# Nanobody substitutions against a Rhodococcus DUF3263 protein

The target was a DUF3263 domain-containing protein from Rhodococcus.

Target sequence: MLTATPMEMIAFERRWYRLGGGPADAIRTEFGLPPAIFFRRLEDFLETDRPDTITPSEASEMLRVCRRRLWLDK

Starting nanobody, numbered sequentially along the chain: EVQLVESGGGLVQPGGSLTLSCAASGSTISSYALAWYRQAPGKKRELVAGIRSSRRLLYMDSVKGRFTISRDNAKNSVYLQMNSLRAEDTAVYYCAAYEPGGYEPSYWGQGTLVTVSS

All structures and effects on binding were computed with a model rather than measured.

## Trial 1: R52->W

R52->W was predicted to be severely damaging. In the starting design, this CDR2 arginine lay against target W71, L72 and K74 and hydrogen-bonded to the backbone of all three. The variant could not be placed reliably on the target. A rigid indole may have been too broad for a space that accommodated a flexible arginine.

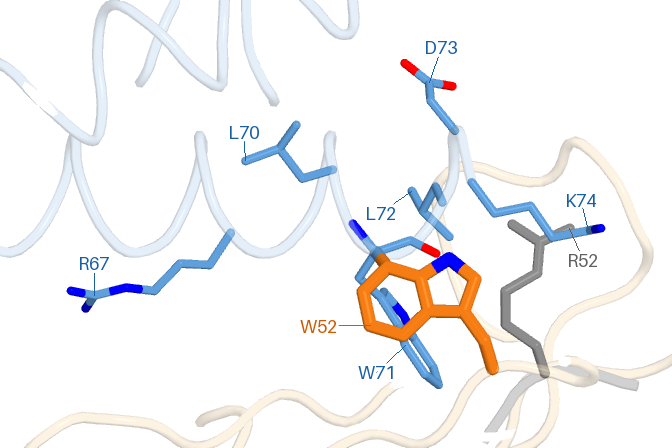
R52->W near target W71, L72 and K74, with the old side chain in gray, the new one in orange and target residues in blue. Here and below, any dashes link polar atoms that lie close in one sampled model; the description keeps to bonds found in a majority of the models.

## Trial 2: R52->W/Y103->A

Combining R52->W with Y103->A was also predicted to be highly damaging relative to the starting design. Y103, in CDR3, had rested against target R69 and made a backbone hydrogen bond to target R68. No dependable binding mode emerged, and since the tryptophan was harmful alone, the effect of the alanine could not be judged.

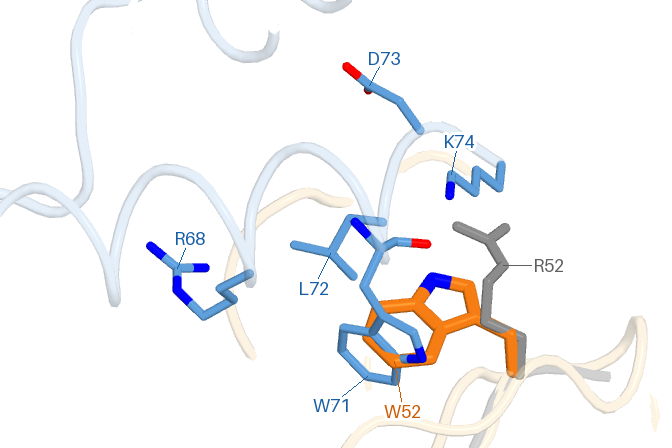
R52->W near target W71, L72 and K74, with the variant laid onto the earlier design's pose.

## Trial 3: A33->I/L34->I

The CDR1 pair A33->I/L34->I was predicted to be damaging. Binder A33 had sat against target W71, which binder L34 only grazed. The new contacts were uncertain, but a branched isoleucine may have crowded the tryptophan where a methyl group had fitted.

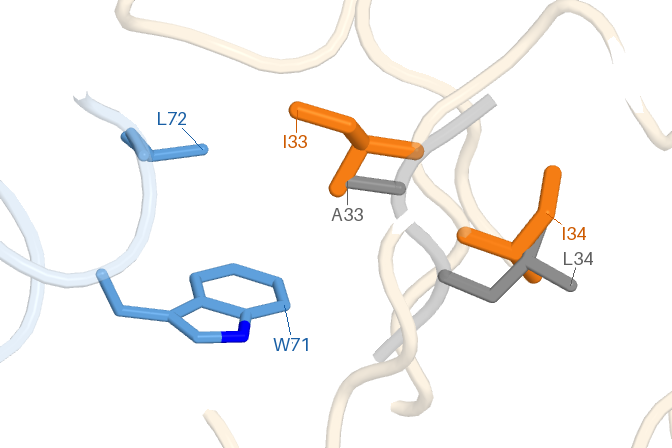
A33->I/L34->I beside target W71 and L72.

## Trial 4: R52->N/Y103->I

R52->N/Y103->I was predicted to be advantageous, and the variant replaced the starting design as the parent. N52 kept the packing and the hydrogen bond to the backbone of target W71, while giving up the arginine's contacts with L72 and K74. I103 behaved like the tyrosine, retaining the backbone hydrogen bond to target R68 and the contact with R69.

Smaller side chains thus seemed sufficient at both positions. The contacts did not explain the gain, however, and neither substitution was tested alone.

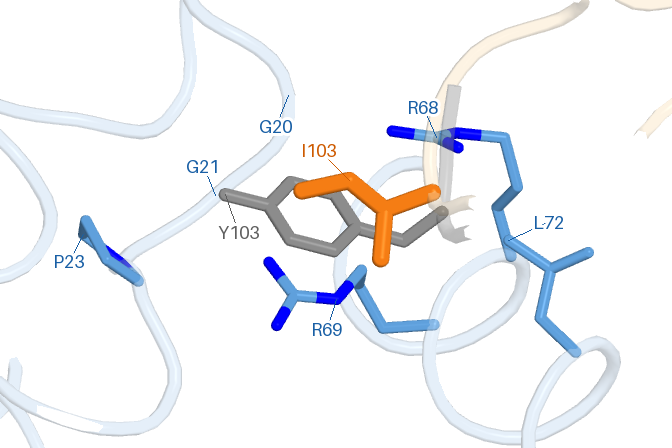
Y103->I among target G20, G21, R68, R69 and L72.

## Trial 5: G50->S/L58->E

The prediction for G50->S/L58->E, both in CDR2, was strongly damaging. In the parent, L58 leaned on target R68 and W71, and G50 lay just within reach of W71. The variant had no well-defined position on the target. Glutamate may have suited the leucine's nonpolar contacts poorly despite the nearby positive charge, or serine may have lacked room.

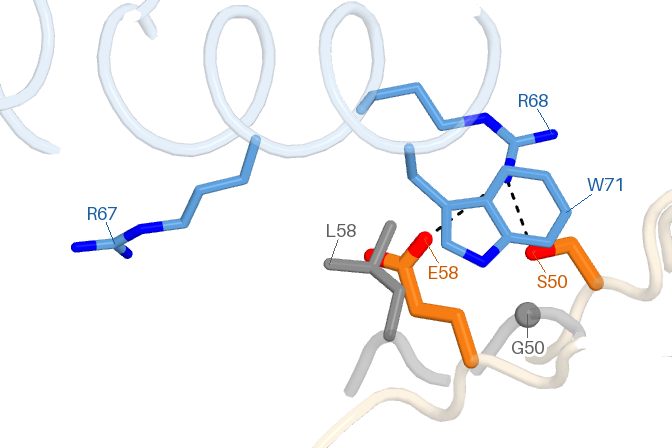
G50->S/L58->E with target R67, R68 and W71.

## Trial 6: N52->S/L58->N

N52->S/L58->N was likewise predicted to be very damaging. Both original residues had touched target W71, and no credible complex was obtained after their replacement. Serine might have been too short to reach the target backbone, while asparagine at 58 offered a polar amide in place of a hydrophobic surface. Either could have caused the loss.

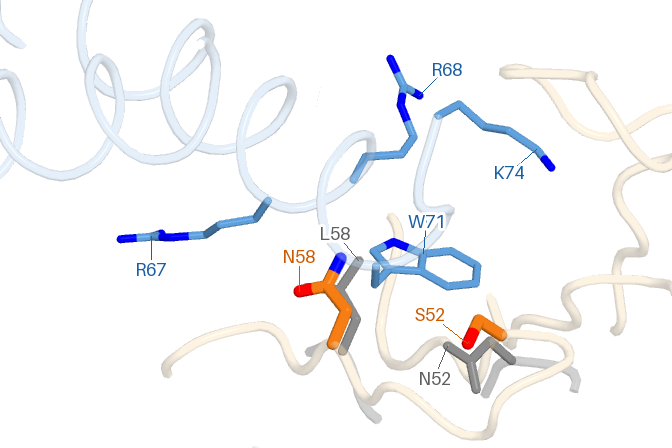
N52->S/L58->N near target R67, R68, W71 and K74.

## Trial 7: G50->M/Y98->M

Introducing two methionines, G50->M/Y98->M, was predicted to be severely damaging. Y98, in CDR3, had lain against target W71 and L72, and G50 had also bordered W71. The variant's placement was unresolved, leaving both the lost aromatic ring and the added bulk at 50 as plausible causes.

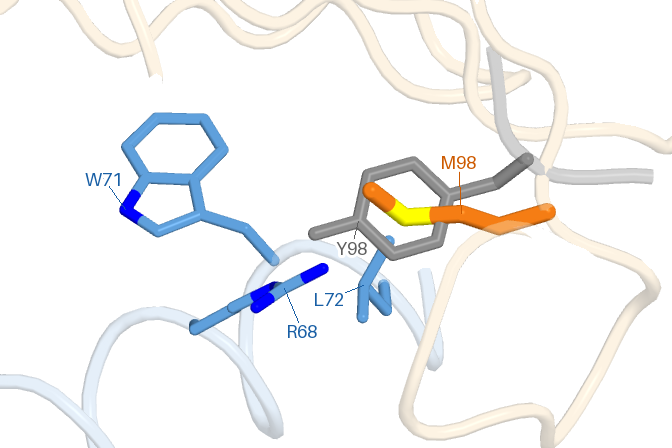
Y98->M beside target R68, W71 and L72.

## Trial 8: E104->I

E104->I in CDR3 was predicted to be advantageous and was carried forward. The glutamate had formed a salt bridge with target R68, whereas the isoleucine only brushed target L19, G20 and R68. Such light contacts did not readily account for the gain. Salt bridges can contribute little once the cost of shedding water is paid, which may have been the case here.

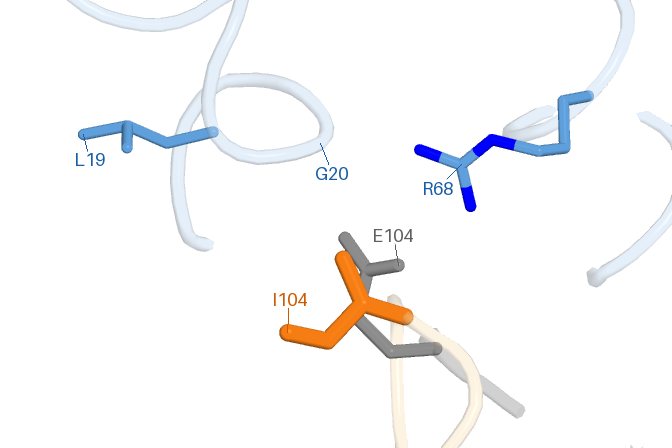
E104->I near target L19, G20 and R68.

## Trial 9: G102->S/I104->E

G102->S/I104->E was predicted to be tolerated, with essentially no change, and the parent was retained. Binder G102 had grazed target L72 and K74, while S102 grazed only L72. The restored glutamate lightly touched target L19 and R68 without remaking the salt bridge. Either the serine offset its return or the preference for isoleucine at 104 was not strict.

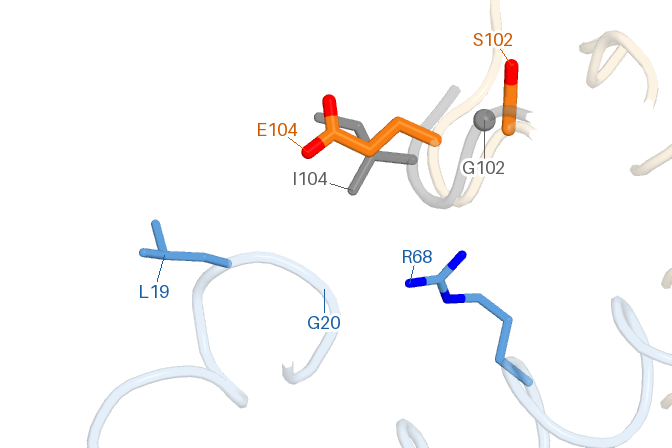
G102->S/I104->E with target L19, G20 and R68.

## Trial 10: A35->V/G50->I

A heavily damaging effect was predicted for A35->V/G50->I. Both small binder residues had been in marginal contact with target W71, and the variant lacked a trustworthy binding mode. Larger side chains may have filled the space that the indole needed. This agreed with the earlier losses involving G50, although each had included a second substitution.

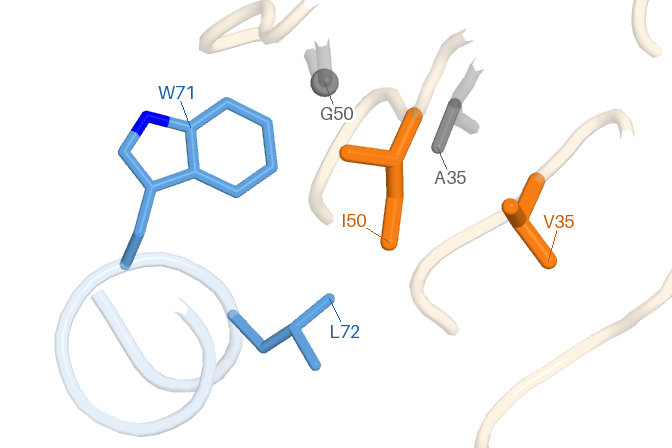
A35->V/G50->I beside target W71 and L72.

## Trial 11: S54->G/R56->Y

The CDR2 pair S54->G/R56->Y was predicted to be advantageous and gave the new parent. Position 54 had no consistent target contact before or after. Y56 kept the arginine's backbone hydrogen bond to target W71 and also settled against K74. Elsewhere, binder N52 gained a hydrogen bond to the K74 backbone, and binder K44 came close to the similarly charged target R18.

A neutral ring probably made a better neighbour for the target lysine than another positive charge did. Glycine might also have helped the loop adjust, so the credit could not be assigned to one substitution.

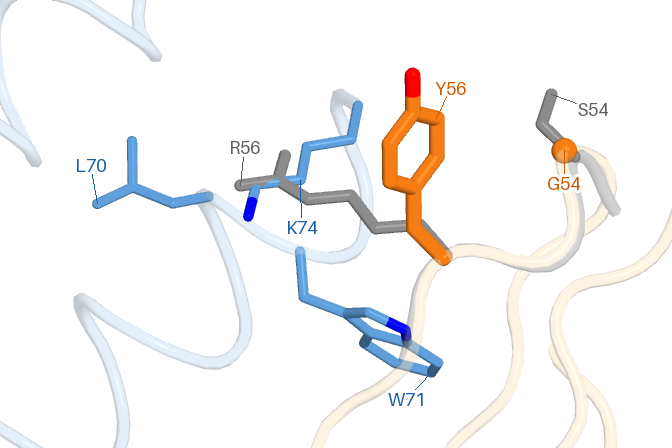
S54->G/R56->Y near target L70, W71 and K74.

## Trial 12: N52->V/L58->N

N52->V/L58->N was predicted to be highly damaging. In this parent, N52 hydrogen-bonded to the backbone of target W71 and K74, and L58 spanned target R67, R68 and W71. The variant's contacts could not be established, but valine has no side-chain donor to replace those bonds, and asparagine would have made the surface at 58 more polar.

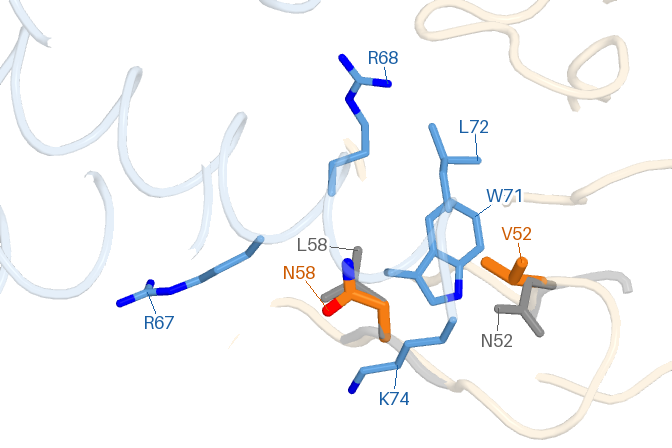
N52->V/L58->N laid onto the earlier design's pose, near target R67, R68, W71 and K74.

## Trial 13: Y98->L

On its own, Y98->L was predicted to be severely damaging. The tyrosine had contacted both target W71 and L72, but leucine reached only L72. Binder K44 also moved away from target R18, though any relief of repulsion evidently did not compensate. The lost packing against W71 was the likeliest cause.

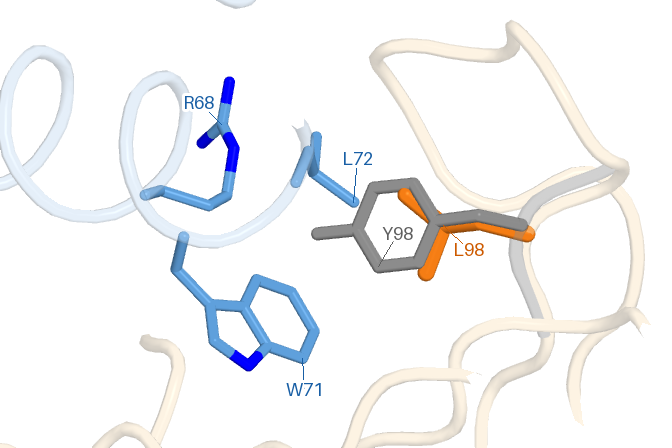
Y98->L with target R68, W71 and L72.

## Trial 14: L58->R

For L58->R, the predicted effect was strongly damaging. Arginine still touched target R67 and W71 but lost the leucine's contact with R68. Target R68 also lost its packing with binder L47 and its backbone hydrogen bond with binder I103, and binder K44 no longer lay near target R18. A positive charge beside two target arginines may have shifted the wider interface.

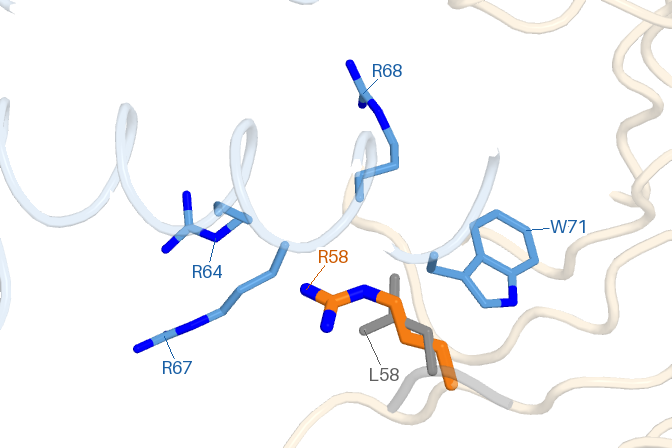
L58->R among target R64, R67, R68 and W71.

## Trial 15: Y98->I

Y98->I was predicted to be damaging, though less so than leucine at the same position. Isoleucine preserved the contacts with both target W71 and L72, which may explain the milder loss. Its smaller, branched side chain presumably covered them less well than the flat tyrosine ring.

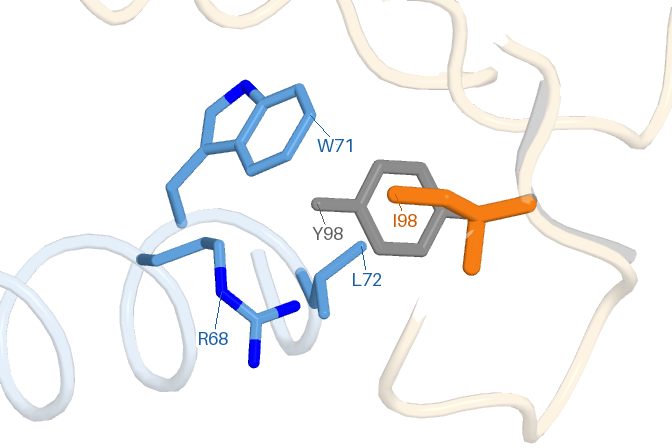
Y98->I beside target R68, W71 and L72.

## Trial 16: N52->Y

N52->Y was predicted to be very damaging. It removed the amide that had hydrogen-bonded to the backbone of target W71 and K74, and left no reliable model of the complex. As with tryptophan, a large aromatic ring probably fitted poorly so close to the target's main chain.

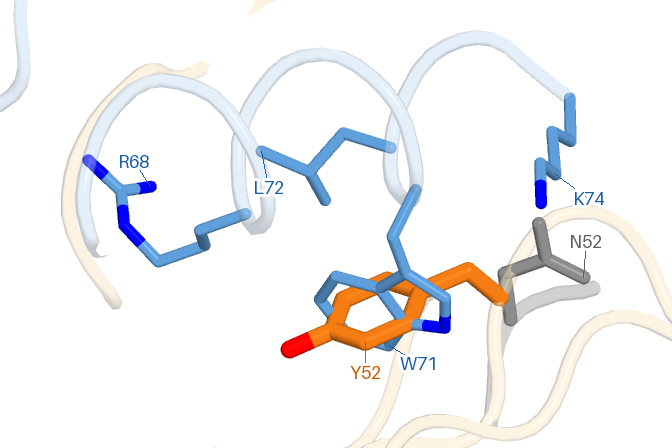
N52->Y near target W71, L72 and K74, with the variant laid onto the earlier design's pose.

## R52->N/S54->G/R56->Y/Y103->I/E104->I

The best design came from trial 11 and included the substitutions kept in trials 4 and 8. Together they were predicted to be strongly advantageous over the start, with moderate confidence in the modelled interface.

Final sequence: EVQLVESGGGLVQPGGSLTLSCAASGSTISSYALAWYRQAPGKKRELVAGINSGRYLLYMDSVKGRFTISRDNAKNSVYLQMNSLRAEDTAVYYCAAYEPGGIIPSYWGQGTLVTVSS

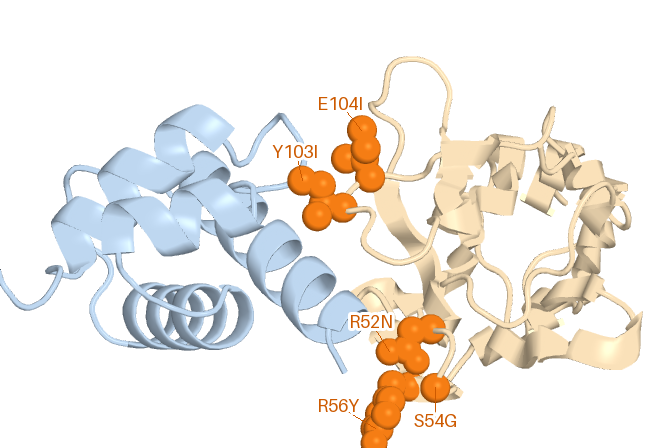
The whole final complex, with the target in pale blue, the binder in pale orange and the side chains that differ from the start as orange spheres.

## What the predictions favored

The predictions favored a binder that surrounded target W71 and extended to R67, R68, R69, L72 and K74. Single substitutions supported an aromatic tyrosine at binder position 98 and a hydrophobic leucine at 58. At 52, the best design used a compact asparagine to hydrogen-bond to the target backbone. Binder Y56 and I103 each combined packing with a backbone hydrogen bond, and framework L47 lay against target R68. The salt bridge from binder position 104 was dispensable.

The clearest choices to avoid in the binder were large aromatics at 52, arginine at 58 and aliphatic replacements at 98. On the weaker evidence of paired substitutions, the predictions also favored avoiding other polar residues at 58 and keeping A33, A35 and G50 small, probably to leave room for target W71.